Mutating a nanobody against a RimP domain protein

The target is the ribosome maturation factor RimP C-terminal domain-containing protein of Aneurinibacillus migulanus: MGFKKAHMNRMSSVFQSHIGKNVKIKTKDRKIHEGYIEKIDNENVYVAVPRTKKAEKKIKTNGNRFRRRHFTSTVVPLTSIGAFWLD

The starting binder is a nanobody: QVQLQESGGGLVQAGGSLRLSCATSTHSSSIRTMAWFRQAPGKEREFVAVLLLGLGYTDYANSVKNRFTISRDNAKNTVYLQMNSLKPEDTAVYYCAALFYYTDYYSRSDFDNWGQGTQVTVSS

In silico complex, binder last:
Amino acid sequence: MGFKKAHMNRMSSVFQSHIGKNVKIKTKDRKIHEGYIEKIDNENVYVAVPRTKKAEKKIKTNGNRFRRRHFTSTVVPLTSIGAFWLD
Amino acid sequence: QVQLQESGGGLVQAGGSLRLSCATSTHSSSIRTMAWFRQAPGKEREFVAVLLLGLGYTDYANSVKNRFTISRDNAKNTVYLQMNSLKPEDTAVYYCAALFYYTDYYSRSDFDNWGQGTQVTVSS
């Protein structure tokens, strides 16, 4: 089961307020996406996943900029989310 | 770990109202999901209501929708279940439960922090 449509709007608002912060998302197919919230739209949350532990350190010094050299952008549909952890 | 304590149960006439409380202690600021479950005699513990703390997000079992309201006292670490228009079918032990993350899965097996329960009895 995914979060229902009305609840997706509230979830989207929460992700919007946490752009740049850590997130761990478990999708319905049991995949784990861990990284930083890059952006959100009406259908997806975009998670910046560091390519290396060194890249993780760079987010702390560069604010919310997720350069492709150091991060991969993973697209997670909101309807696919079964659980998530925010800091 | 977190400790959960329910209170507010009792005997009430059908059509009446009751408010249950779930007090949380140590590590309460880390709780993300609070839920109420209930267990009638001879039945499995079943989902009643959920509140995603900090988000204001709530959901309910169909059998209690529009009669029950889950809420939180921002001043203190207490979650409530307001139960209106009570029916004999609502008779059960009510448990509060908690998780340190947000989830769309509300089965008994998805929760690992439970209170001791409070009895609600609705007479016809």

The site pairs a target helix bearing His7, Arg10, Met11 and Val14 with a strand running from Gly82 to Trp85. Initially, the binder's CDR2 loop meets the helix and its CDR3 loop lies along the strand. Residues are numbered sequentially, without an antibody numbering scheme. All structures and binding outcomes here are computed rather than measured.

Round 1. Does F100D, in CDR3, give tighter or looser binding than the starting design?

Result: Looser, by prediction. Binder Phe100 only grazes target Trp85, yet with aspartate the binder cannot be placed reliably. So light a contact does not readily explain the loss.

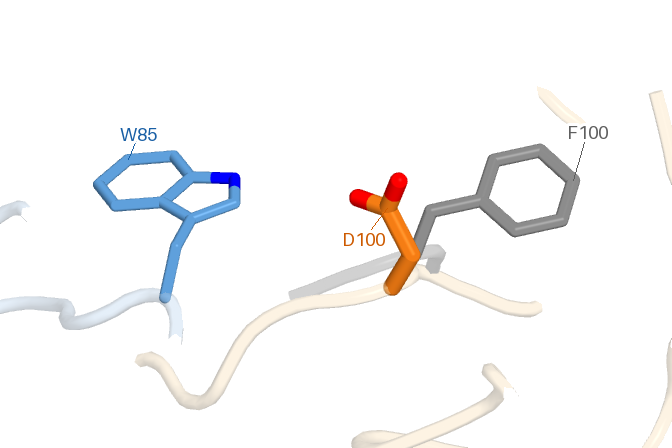
F100D beside target Trp85, with the old side chain gray, the new one orange and the target blue. Only one of the repeated predictions is pictured each time, with dashes for its possible hydrogen bonds; only those that persist from model to model count as bonds in the text.

Round 2. What would you anticipate from T103L in CDR3?

Result: A predicted decline. Binder Thr103 hydrogen-bonds to the backbone of target Gly82. Leucine has no hydroxyl to offer, which may be why no dependable pose emerges.

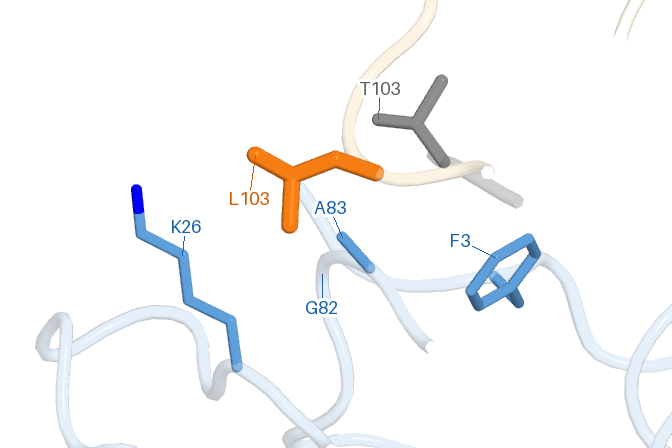
T103L laid onto the earlier pose, with target Phe3, Lys26, Gly82 and Ala83.

Round 3. Weaker or stronger: the binder with L52D in CDR2?

Result: Weaker, as modelled. Binder Leu52 has no steady target contact, and aspartate leaves the docking uncertain. A short, negatively charged side chain may be ill suited here.

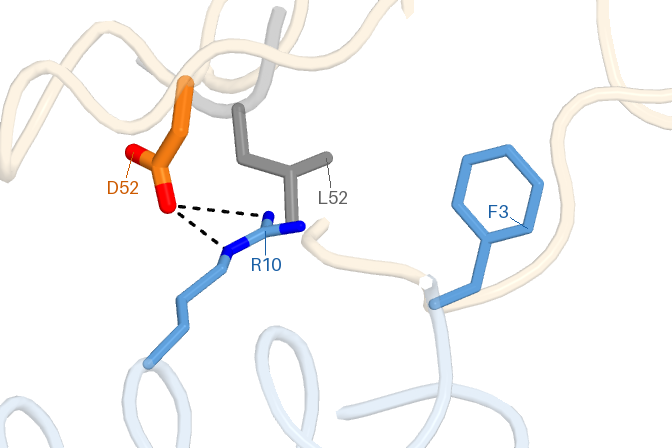
L52D with target Phe3 and Arg10.

Round 4. Does D104E, in CDR3, make a better binder?

Result: No, predicted binding is about the same. Glutamate keeps binder Asp104's main-chain hydrogen bond with target Gly82, and its longer reach adds packing on target His7 and a salt bridge with target Lys28. The extra contacts bring no clear benefit, so the starting design remains the running best.

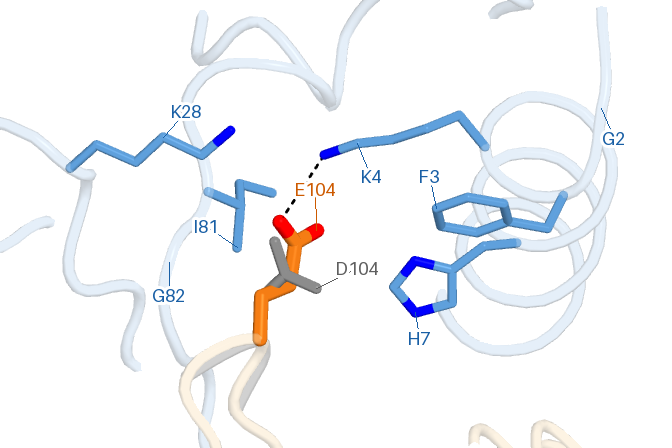
D104E among target residues including His7, Lys28 and Gly82.

Round 5. Does L52K bind more tightly or more loosely than the running best?

Result: More tightly, by prediction, and L52K is carried forward. Where leucine lacks a steady partner, lysine brushes target His7, and binder Gly54 gains a backbone hydrogen bond to target Arg10. The benefit may come indirectly, from how CDR2 sits against the helix.

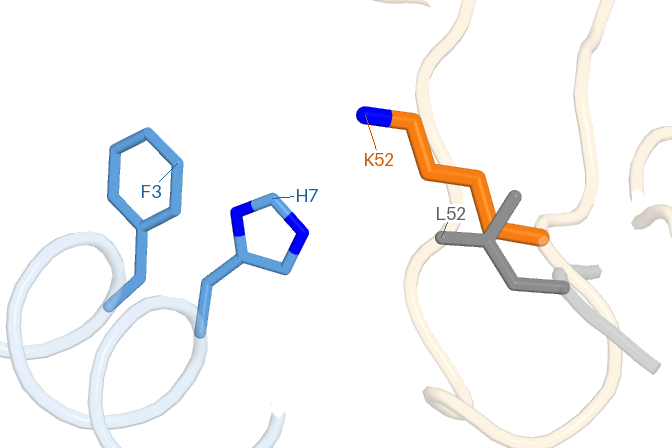
L52K with target Phe3 and His7.

Round 6. If you try Y101P in CDR3, what do you expect?

Result: A steep decline in predicted binding. Binder Tyr101 rests against target Ala83 and Trp85, whereas the proline variant has no trustworthy pose. Proline removes the aromatic ring and constrains the backbone, and either could spoil the fit along the strand.

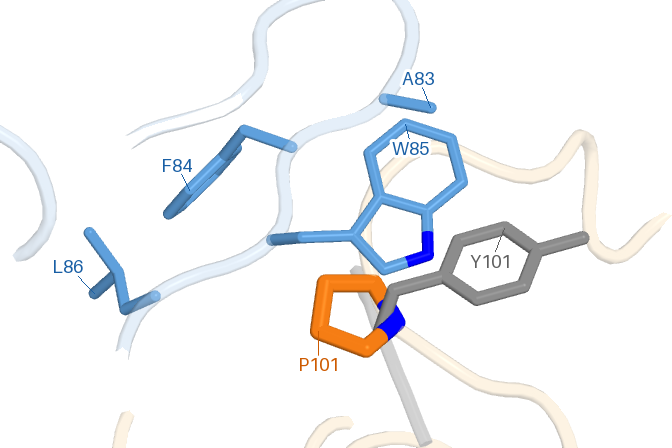
Y101P laid onto the earlier pose, with target Ala83, Phe84, Trp85 and Leu86.

Round 7. Weaker or stronger: F100D, now in the Lys52 binder?

Result: Neither, as computed, and it is not kept. Aspartate skims target Trp85 just as phenylalanine does, while binder Gly54 loses its bond to target Arg10. Comparison with round 1 suggests that a mutation's effect depends on the surrounding sequence.

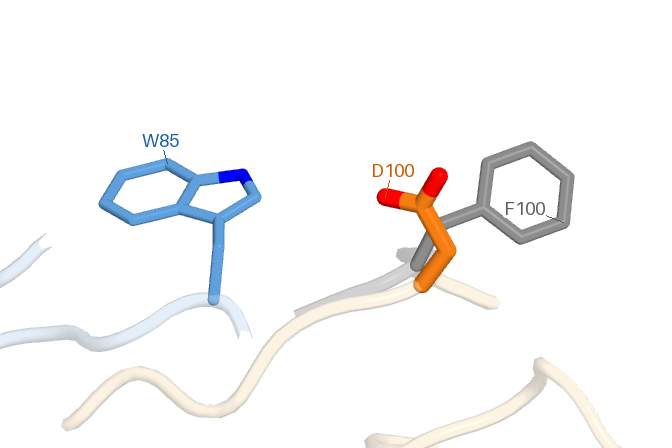
F100D with target Trp85.

Round 8. Does Y102M, in CDR3, improve the binder?

Result: No, it is predicted to be far worse. Binder Tyr102 pairs backbone to backbone with target Phe84 and packs against it, but methionine yields no reliable placement. A flexible chain may support that pairing less well than a ring.

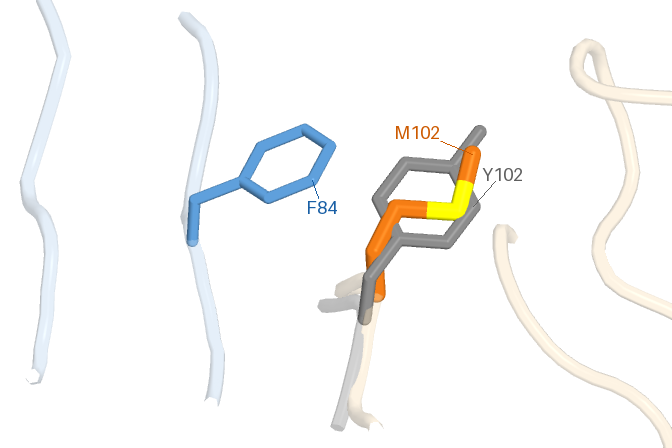
Y102M with target Phe84.

Round 9. Is binding tighter or looser with D104Y?

Result: Much looser, by prediction. Binder Asp104 shares a backbone hydrogen bond with target Gly82, and with tyrosine the complex has no convincing arrangement. The large ring may be too bulky for this spot.

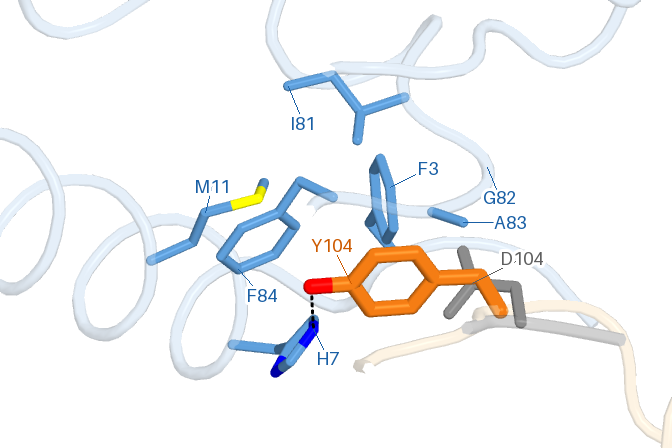
D104Y among target residues including His7, Met11, Gly82 and Phe84.

Round 10. What outcome would you anticipate for L55F in CDR2?

Result: Essentially no predicted change, so leucine stays. Binder Leu55 lies against target Arg10, while phenylalanine reaches target His7, Met11, Val14 and Phe84. The backbone bond to target Arg10 passes from binder Gly54 to Gly56. Touching more of the target does not by itself make a better design.

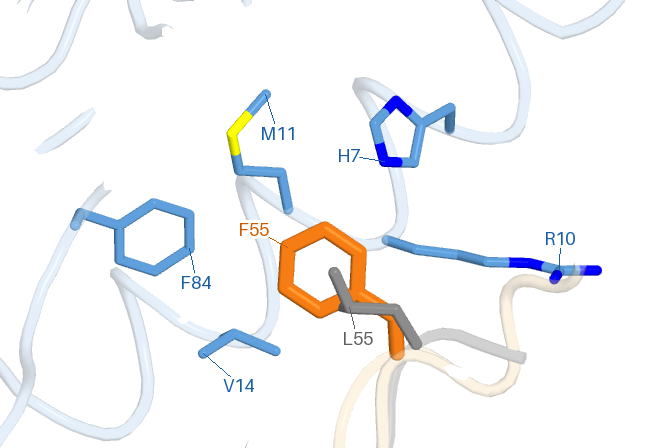
L55F with target His7, Arg10, Met11, Val14 and Phe84.

Round 11. Weaker or stronger: the binder with R32V in CDR1?

Result: Far weaker, as modelled. Binder Arg32 makes only glancing contact with target Leu86, yet the valine variant cannot be positioned with confidence. The contacts leave so large a loss unexplained.

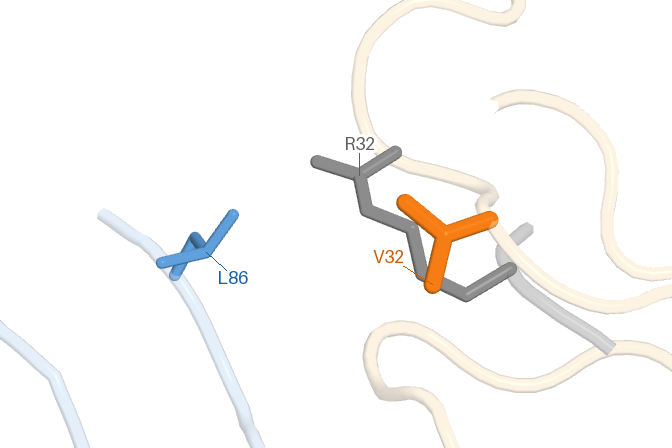
R32V with target Leu86.

Round 12. Does K52W make a better binder?

Result: Yes, by prediction, and it becomes the running best. Lysine's faint contact with target His7 gives way to tryptophan packing on target Val14 and Phe84, a hydrophobic patch that plausibly suits a broad ring.

The pose also shifts. Binder Leu55 moves from target Arg10 to Leu86, and binder Tyr57 leaves target Phe3 and gains Arg10. Binder Phe100 forms a backbone hydrogen bond to target Trp85, while binder Gly54 loses its bond to target Arg10.

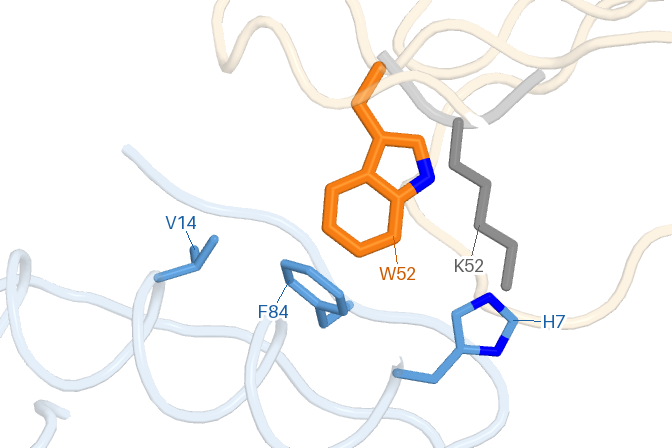
K52W with target His7, Val14 and Phe84.

Round 13. Does Y102I tighten or loosen binding relative to the running best?

Result: It greatly loosens predicted binding. Tyrosine's packing and backbone pairing with target Phe84 give way to an uncertain pose. Isoleucine is hydrophobic, but its branched shape is probably a poor substitute for a flat ring.

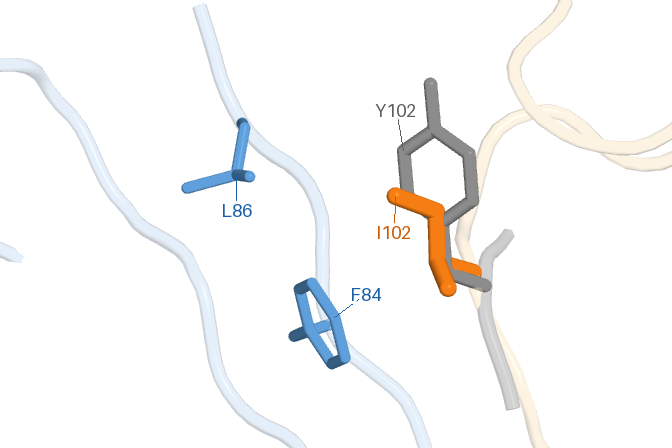
Y102I with target Phe84 and Leu86.

Round 14. If you try Y102L, what do you expect?

Result: A predicted decline, though milder than with methionine or isoleucine. Leucine retains both the backbone bond and the packing with target Phe84. Binder Tyr105 gains a hydrogen bond to the backbone of target Thr79, and binder Leu55 loses target Leu86. Leucine seems to replace the ring only in part.

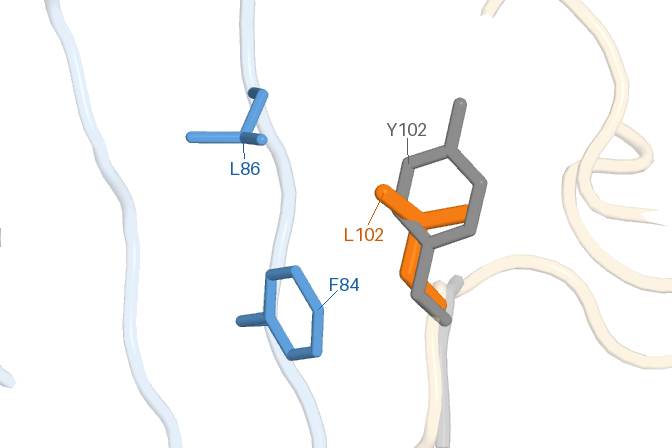
Y102L with target Phe84 and Leu86.

Round 15. Weaker or stronger: the binder with D104V?

Result: Stronger, as computed, and D104V joins Trp52 in the running best. Before the mutation, binder Asp104 sits against target His7 and Met11. Valine packs against target His7 and Gly82 and restores the backbone bond with Gly82, perhaps because it is compact and favors an extended backbone.

The pose shifts again. Binder Trp52 gains target His7 and Met11, and binder Leu55 makes a backbone hydrogen bond to target Arg10. Binder Phe100 loses its bond to target Trp85, and binder Tyr105 loses its hydrogen bond and packing with target Lys28.

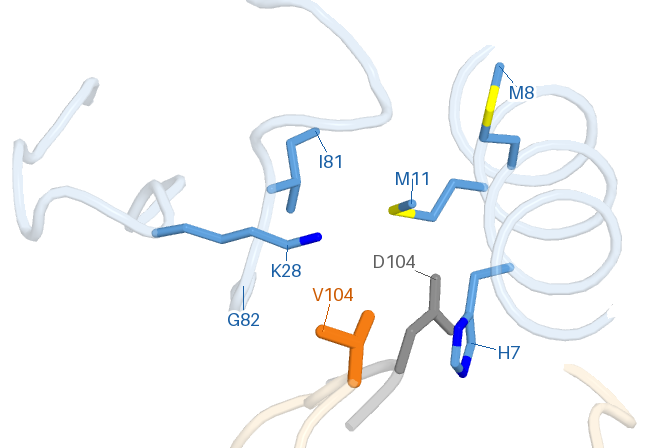
D104V among target residues including His7, Met11, Lys28 and Gly82.

Round 16. Does F100D improve the binder carrying Trp52 and Val104?

Result: No, predicted binding is worse. Either side chain only just reaches target Trp85, so the contacts offer no explanation. Phenylalanine may help shape CDR3 in some sequence backgrounds.

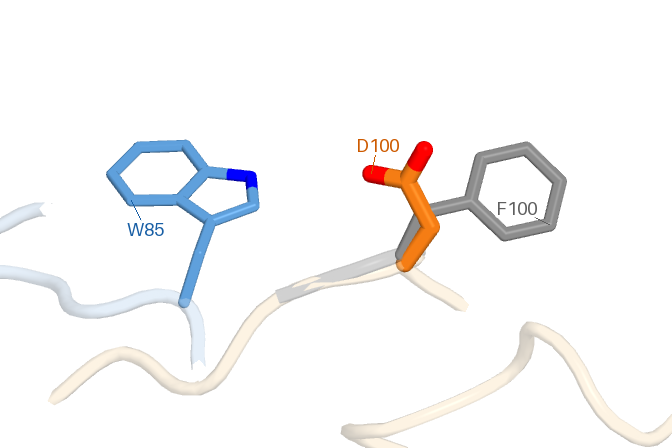
F100D beside target Trp85.

Round 17. Is binding tighter or looser with L99A in CDR3?

Result: Looser, by prediction. Neither residue has a lasting target contact. Binder Val104 gains a backbone hydrogen bond to target His7 and packing on target Ile81 and Phe84. However, binder Arg32 loses a salt bridge with target Asp87, and binder Trp52 loses target His7 and Met11. Leucine may brace the binding loops from behind.

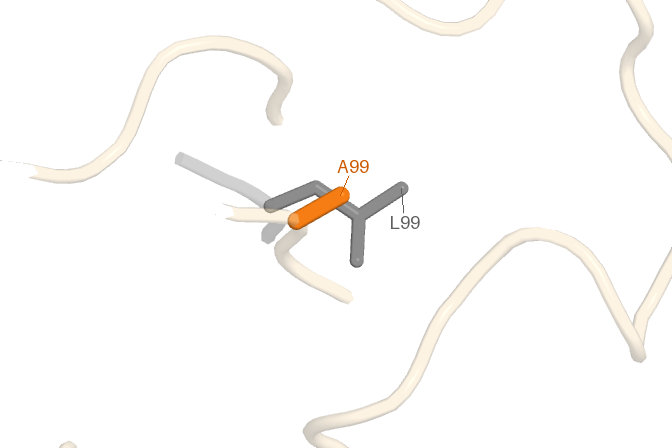
L99A, with no target residue near enough to be drawn.

The overall best design carries L52W/D104V and is predicted to bind far better than the start, with moderate confidence in its modelled interface: QVQLQESGGGLVQAGGSLRLSCATSTHSSSIRTMAWFRQAPGKEREFVAVLWLGLGYTDYANSVKNRFTISRDNAKNTVYLQMNSLKPEDTAVYYCAALFYYTVYYSRSDFDNWGQGTQVTVSS

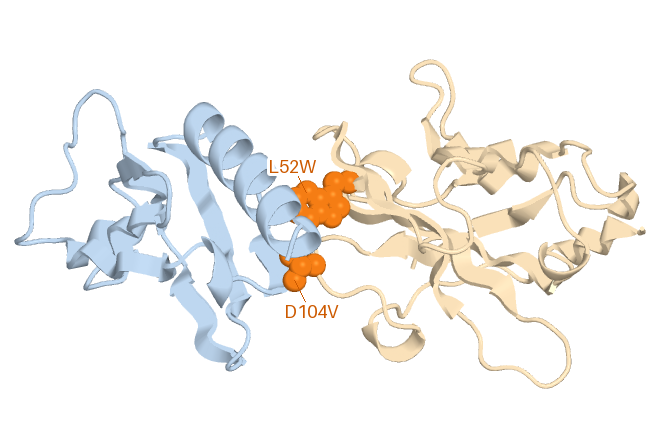
The final complex, with the target pale blue, the binder pale orange and the L52W/D104V side chains as orange spheres.

The predictions favor a binder that engages both the target's strand and its helix. Along the strand, binder Tyr101 covers target Ala83 and Trp85, binder Tyr102 pairs with target Phe84, and binder Thr103 and Val104 hydrogen-bond to target Gly82. Among the side chains tried, that means aromatic rings at 101 and 102, a small hydroxyl-bearing residue at 103 and a compact hydrophobic one at 104. Against the helix, they favor a large aromatic residue at binder position 52, accompanied by Tyr57 and a hydrophobic residue at 55.

The predictions also favor keeping binder Arg32, which ends up paired with target Asp87, along with binder Leu99 and Phe100, despite their scant direct contact. Changes to avoid in the binder are aspartate at 52 or 100, proline at 101, aliphatic replacements at 102, leucine at 103 and tyrosine at 104.